A glutamate in a surface loop is the landmark of this site on an ACT domain-containing protein from Campylobacterales, with three side chains of the starting nanobody gathered around it. All structures and binding effects described here are computer predictions, and none has been measured.

Target sequence: PKGRMILFKNTDVPGVIGDVGQILARHHVNIADFRLGRDKSGLALAVIIVDNDVSDIVLRELDALEASIFVKYVIL

Starting nanobody: QVQLVETGGGLVQPGGSLRLSCTASGFTLGDYLVTWYRQAPGKQRELVAVILRDGSRTNYTDSVRGRFTISRDNTKNMVYLQMNSLKPEDTAVYYCNVFKLNSWGQGTQVTVSS

In silico complex, binder last:
């Protein structure tokens, strides 16, 4: 398995991706790749490939963001 | 016990305006980000606008940007959608929603027709 990724569904208000970056930086999680798309309803999905393991604390902080709909962590 | 109620829909001619209101019972709406969605007949529900709990950040779908304004008055436990320059393609049932509580209203019908 070749990757650690965070799936972050959100309402795409201005600044939400900056908020994500600040959380990951505070927890020393390095982003290897970052892709943002939209679903048919207009909600955003960020796929964030990371180089470090992501703790439950980080996932809870991401989920606590006001614009967060869900956060899922997947190791492939 | 947690309810959202939308009001302000109606029939309006193209170019007209309506103001939709969303209020809550059973919780404080001012603690939450609120979205407006709409669903036209035969189509999937689509995002229209979003506002953070303090009103500091908003966003809109492209088809309504510049015509619709989302706002809130937390002292009245209300969120509004001001819809200007209405077009027939804006015809839909409009819903307000709080994702964090999985809470939706029953919707209010907006019909834009001459």
């Amino acid at each position: 398995p070749k990757g650690r990724m965070i799936l972050f569904k959100n309402t795409d208000v201005p600044g939400v991706i900056g908020d994500v970056g600040q959380i990951l930086a505070r927890h020393h999680v390095n982003i290897a790749d970052f892709r943002l798309g939209r679903d048919k309803s207009g909600l955003a999905l960020a796929v964030i490939i990371v180089d470090n393991d992501v703790s439950d604390i980080v996932l809870r902080e991401l989920d606590a963001l006001e614009a967060s709909i869900f956060v899922k962590y997947v190791i492939l | 016990q947690v309810q959202l109620v939308e009001t302000g829909g109606g029939l309006v001619q193209p170019g007209g305006s309506l103001r939709l209101s969303c209020t809550a019972s059973g919780f404080t709406l001012g603690d939450y980000l609120v979205t407006w969605y709409r669903q036209a007949p035969g189509k999937q529900r689509e995002l229209v606008a979003v506002i953070l709990r303090d009103g500091s950040r908003t966003n809109y779908t492209d088809s309504v940007r510049g015509r619709f304004t989302i706002s809130r008055d937390n002292t009245k436990n209300m969120v509004y959608l001001q819809m200007n320059s209405l077009k027939p393609e804006d015809t839909a049932v409009y819903y307000c929603n709080v994702f964090k509580l999985n809470s939706w209203g029953q919707g209010t019908q907006v019909t834009v027709s001459s």

Numbering runs sequentially along each chain, with no antibody scheme. The glutamate is target E66, met by binder L33, L52 and R53 from one direction and approached by binder K100 from CDR3. The site also includes the target loop from T11 to G15 and the nearby D19 and R38. Each step makes substitutions in the reference, the best nanobody so far, which is initially the starting design.

## Step 1: positions 57 and 59

Problem: What do R57L and N59Y do in CDR2?

Solution: The variant ranks far lower and has no reliable pose. Binder R57 forms a salt bridge with target D19 and a hydrogen bond to the target P14 backbone, and leucine can make neither. Binder N59's hydrogen bond to the target D12 backbone is also at stake.

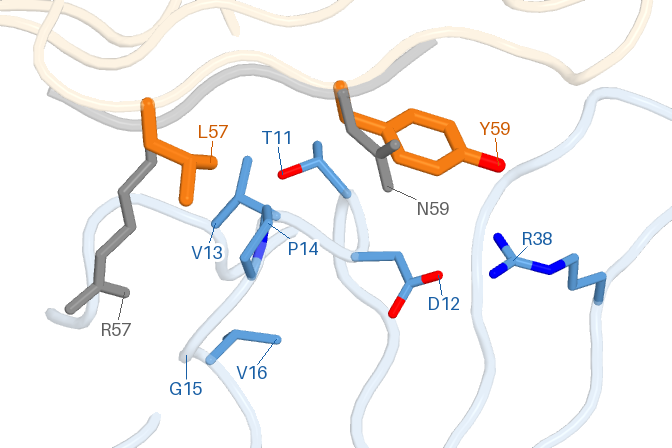
R57L and N59Y laid onto the reference pose near target D12, P14 and R38, with old side chains gray, new ones orange and target residues blue. Only one of the repeated predictions is pictured each time, with dashes for its possible hydrogen bonds; the text counts only contacts that most of the models share.

## Step 2: histidine and lysine

Problem: How do R57H and N59K fare at the same positions?

Solution: They are computed to be strongly unfavorable, leaving the binding mode uncertain. Histidine is shorter than arginine and mostly neutral, so it probably cannot maintain the salt bridge to target D19. Lysine's share in the result is unknown.

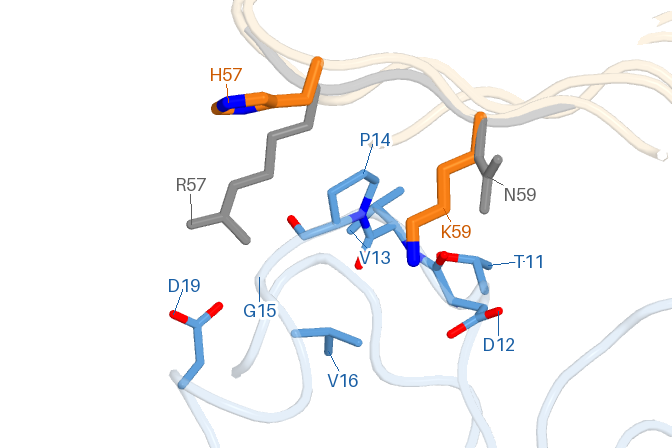
R57H and N59K laid onto the reference pose near target D12, P14 and D19.

## Step 3: CDR2 and CDR3

Problem: What follows from L52A, N59Y and F99H?

Solution: The trio is predicted to stabilize the complex and becomes the reference. Binder Y59 exchanges asparagine's contacts for packing against target V13 and a hydrogen bond to target R38. The other two positions give up contact: A52 leaves target V13 and only grazes E66, while H99 keeps target I69 but loses T11 and L43. No single substitution can take the credit, but tyrosine's acceptance here points to R57L as the likely trouble in step 1.

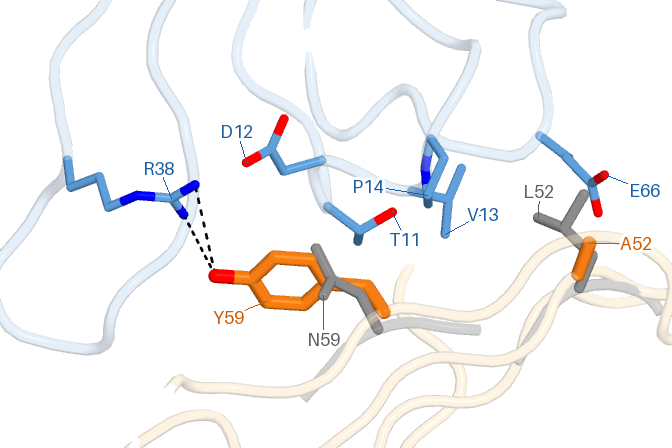
N59Y and L52A beside target V13, R38 and E66.

## Step 4: two leucines

Problem: How does CDR2 respond to R57L with Y59L?

Solution: This pair is far inferior by the score, and no dependable complex emerges. Leucine side chains can neither pair with target D19 nor hydrogen-bond to target R38, so two polar links are removed together.

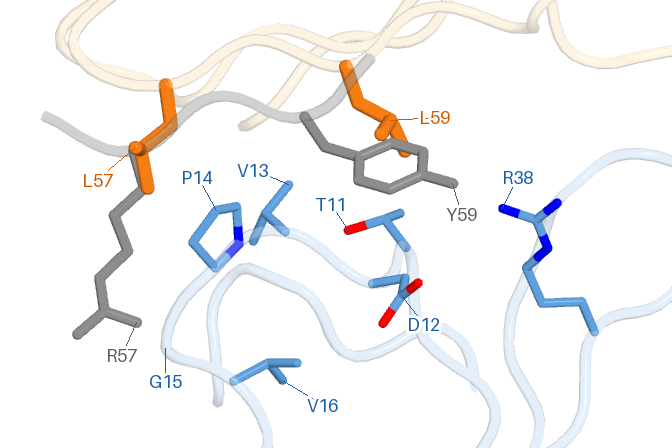
R57L and Y59L near target V13, P14 and R38.

## Step 5: two aromatic rings

Problem: What is the effect of L33W in CDR1 and A52H in CDR2?

Solution: The design drops far down the ranking, without a settled pose. Binder L33 fits against target T11, E66 and A67, and binder A52 also borders that glutamate. Two added rings may crowd this patch.

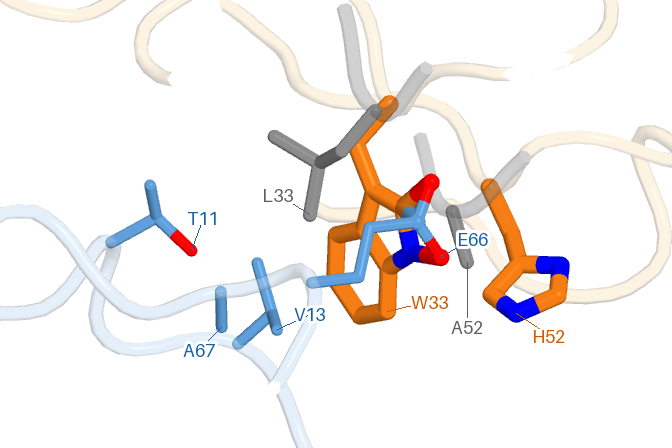
L33W and A52H near target T11, E66 and A67.

## Step 6: positions 52, 58 and 100

Problem: Where do A52D, T58N and K100Y leave the design?

Solution: They are predicted to destabilize the complex greatly, and its geometry is unresolved. Binder K100 hydrogen-bonds to the backbone of target D63, L65 and S68, a cluster suited to lysine's charged tip that one tyrosine hydroxyl is unlikely to satisfy. Binder D52 would also bring negative charge close to target E66. Binder T58 has only a glancing contact to lose.

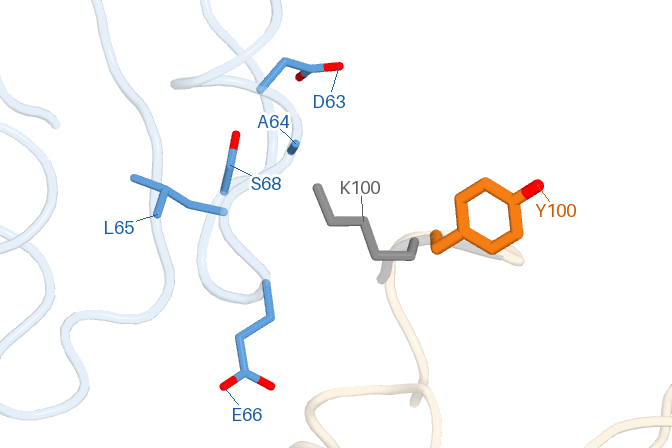
K100Y laid onto the reference pose near target D63, L65 and S68.

## Step 7: positions 50 and 58

Problem: How do V50I and T58N compare with the reference?

Solution: The variant ranks lower. Binder V50 rests on target T11 and V13, whereas I50 keeps only T11, and N58 loses threonine's faint touch on target P14. Binder R57 also comes off target V13. In the framework, Y37 takes over from L47 in hydrogen-bonding to the target S41 backbone, and Q44 leaves target K40. Although binder H99 gains target L43, the shifted fit may cover V13 too poorly.

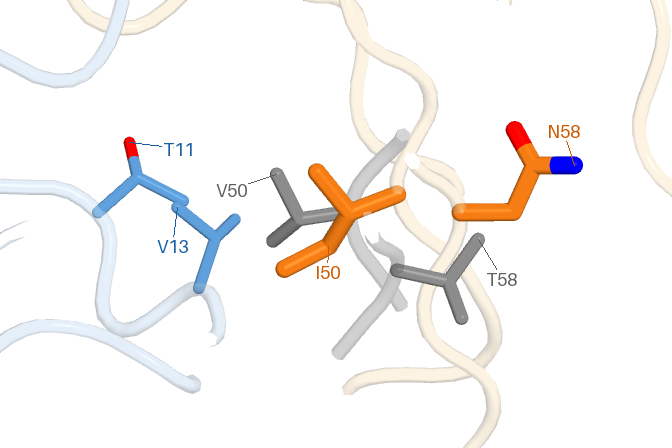
V50I and T58N with target T11 and V13.

## Step 8: an amide and two acids

Problem: What happens with V50Q, Y59D and H99E?

Solution: The combination is computed to be highly unfavorable and cannot be placed with confidence. Polar groups replace the binder side chains lying on target V13 and I69, which plausibly costs hydrophobic packing. Aspartate at 59 might attract target R38, but it would also sit near the acidic target D12.

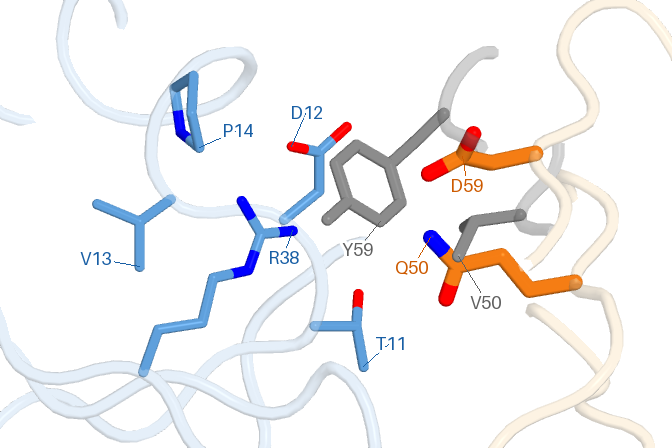
Y59D and V50Q near target D12, V13 and R38.

## Step 9: two phenylalanines

Problem: What do L33F and Y59F bring?

Solution: By the score they are much inferior, with no trustworthy pose. Binder F59 lacks the hydroxyl that bonds to target R38, while a rigid ring at 33 may fit poorly between target T11 and A67. The two effects cannot be separated here.

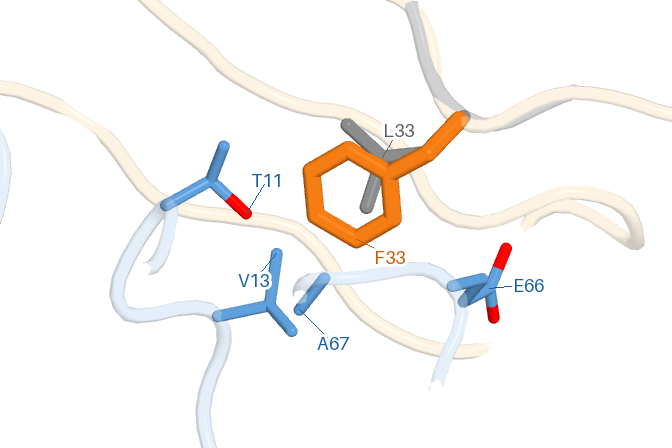
L33F laid onto the reference pose near target T11, E66 and A67.

## Step 10: glycine and leucine

Problem: How does the nanobody take L33G with R57L?

Solution: It ranks far below the reference, and its position on the target is unclear. Glycine removes the side chain that meets target T11, E66 and A67, and leucine again removes the charge facing target D19. Both losses could matter.

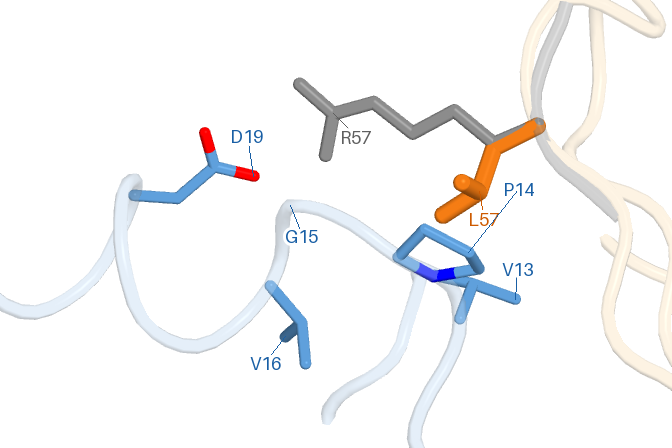
R57L laid onto the reference pose near target V13, G15 and D19.

## Step 11: neighbors in CDR2

Problem: What comes of T58M and Y59Q?

Solution: The pair is superior by the score and is carried forward. Binder Q59 gives up tyrosine's contacts to pack on target D12 and hydrogen-bond to its backbone, recalling the original asparagine. M58, like threonine, only brushes target P14. Elsewhere, binder L47 gains target L43 and binder R57 gains target P14. The contacts favor glutamine as the explanation, though it is not tested alone.

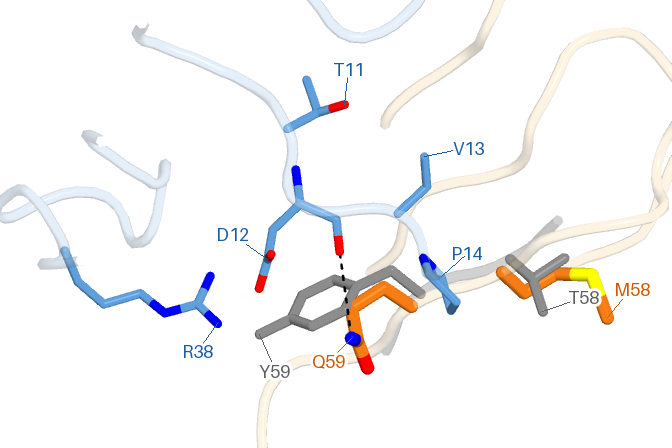
Y59Q and T58M beside target D12, P14 and R38.

## Step 12: phenylalanine and serine

Problem: How do L33F and A52S perform?

Solution: A large destabilization is predicted, and the pose is uncertain. Binder L33 now touches target V13 as well as T11, E66 and A67. Serine is a small change at a position with little contact, so this result, like step 9, suggests that a ring at 33 fits badly.

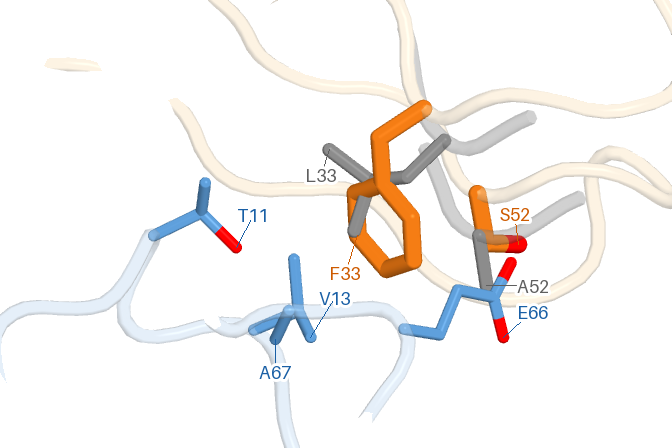
L33F and A52S near target T11, V13, E66 and A67.

## Step 13: methionine and glutamine

Problem: What results from L33M with R53Q?

Solution: The variant ranks much lower. Binder M33 keeps all of leucine's partners. Q53 retains the packing and backbone hydrogen bond with target E66, but loses arginine's salt bridge to it. Binder Q59 gains target V13, while binder R57 slips off target P14. The missing charge is a plausible cause, although methionine's greater flexibility may also carry a cost.

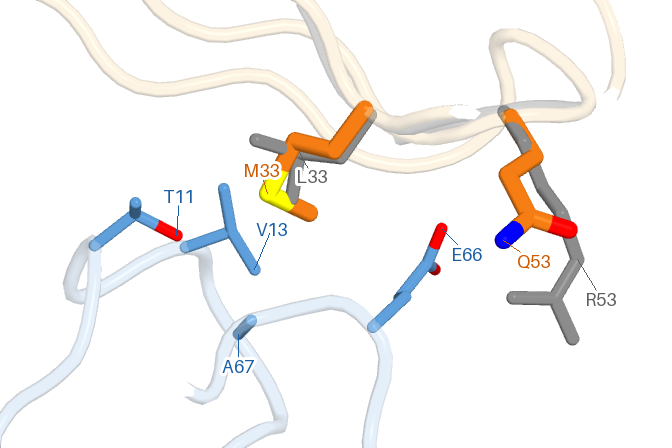
L33M and R53Q beside target T11, V13, E66 and A67.

## Step 14: two charges and a proline

Problem: What is the outcome of L33K, R53P and H99D?

Solution: They are computed to be very unfavorable, with no convincing arrangement of the chains. Charges land at binder positions that face nonpolar target V13, A67 and I69. Proline at 53 cannot form a salt bridge with target E66, and it has no backbone NH to donate a hydrogen bond.

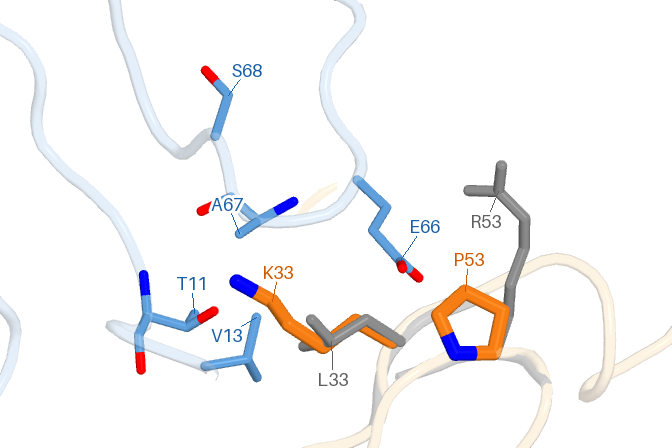
L33K and R53P laid onto the reference pose near target V13, E66 and A67.

## Step 15: one substitution in each CDR

Problem: How do T35H, R53K and K100W rank?

Solution: They rank far lower, and the model finds no secure pose. Lysine preserves the charge at 53, and binder T35 only skims target T11, though histidine could crowd it. The likeliest loss is binder K100, since tryptophan cannot reproduce its bonds to the backbone of target D63, L65 and S68.

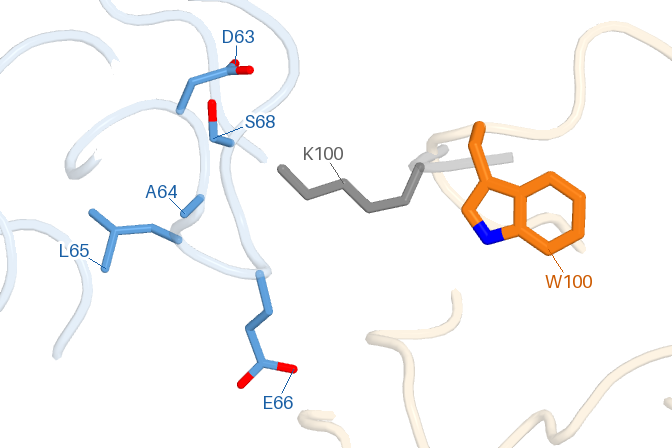
K100W laid onto the reference pose near target D63, L65 and S68.

## Step 16: two methionines and a histidine

Problem: What do L33M, V50M and R53H do together?

Solution: The design is far inferior by the score. Both methionines keep their predecessors' partners, and binder H53 replaces the salt bridge to target E66 with a hydrogen bond. Binder R57 again loses its packing on target P14. These modest shifts do not fully explain so large a drop. As in step 13, L33M and the loss of arginine come together, so either may be responsible.

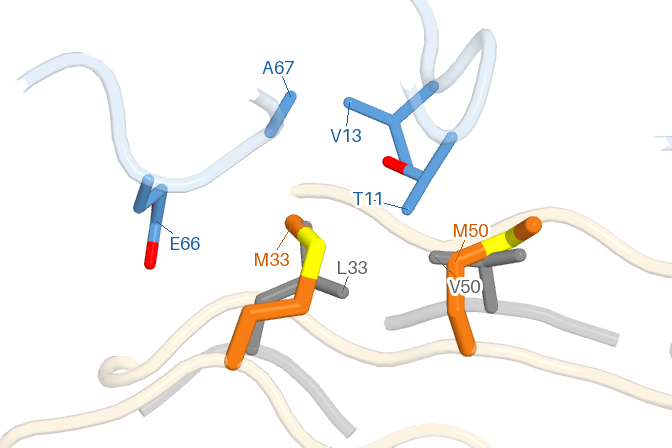
L33M and V50M beside target T11, V13, E66 and A67.

## Step 17: alanine and arginine

Problem: What is the effect of G55A and Q59R in CDR2?

Solution: The pair is computed to be favorable and becomes the reference. Binder R59 trades glutamine's hydrogen bond for bonds to the backbone of target T11 and G42, and packs against target D12, V13 and R38. Bridging two target loops may outweigh both the like charge of R38 and the packing lost between binder L47 and target L43 and between binder R57 and target P14. Position 55 makes no lasting contact before or after, though alanine could influence the loop's shape.

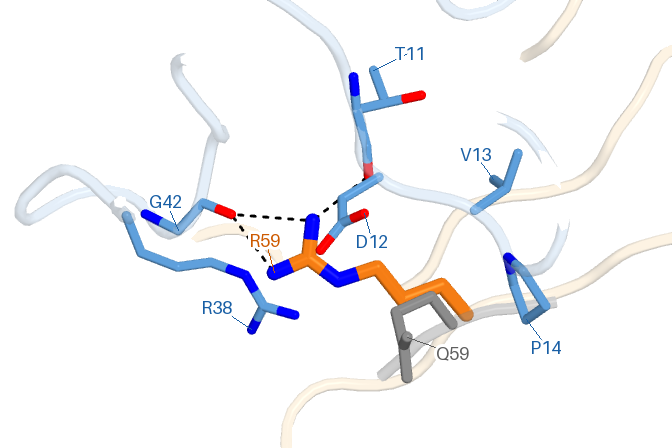
Q59R among target T11, D12, V13, R38 and G42.

## What the target asks of a binder

The best design overall carries L52A, G55A, T58M, N59R and F99H. It ranks far above the start, and its interface is predicted with confidence.

Final nanobody: QVQLVETGGGLVQPGGSLRLSCTASGFTLGDYLVTWYRQAPGKQRELVAVIARDASRMRYTDSVRGRFTISRDNTKNMVYLQMNSLKPEDTAVYYCNVHKLNSWGQGTQVTVSS

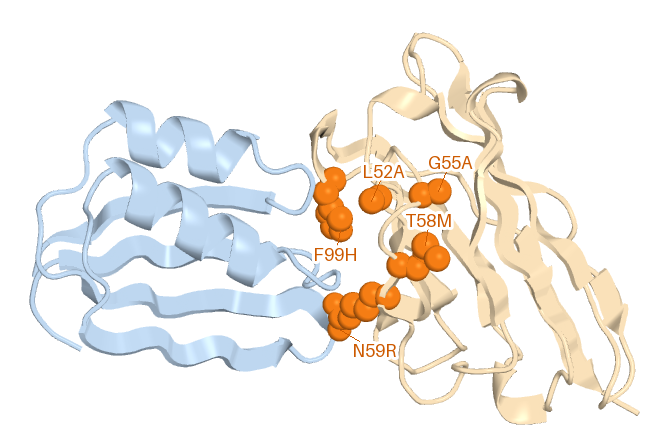
The whole final complex, with the target pale blue, the binder pale orange and side chains that differ from the start as orange spheres.

The predictions favor positive side chains at three binder positions: R57 opposite target D19, R53 against target E66, and K100 at the backbone of target D63, L65 and S68. Every variant replacing one of them ranks far lower, though always with other substitutions present. The R53 salt bridge is absent from the final model, so its packing and backbone bond are the steadier features.

Between these, the predictions favor medium-sized aliphatic side chains, binder L33 and V50, over target T11 and V13. Alanine is accepted at 52 and histidine at 99, while framework Q44 and L47 meet the target loop from K40 to G42. Binder position 59 has the most demonstrated freedom: tyrosine, glutamine and arginine all appear in improved designs, each hydrogen-bonding to the target, with arginine in the best.

The predictions argue against rings or glycine at binder position 33, aromatic replacements for K100, removal of the positive charges, and combinations that put acids at 52, 59 or 99.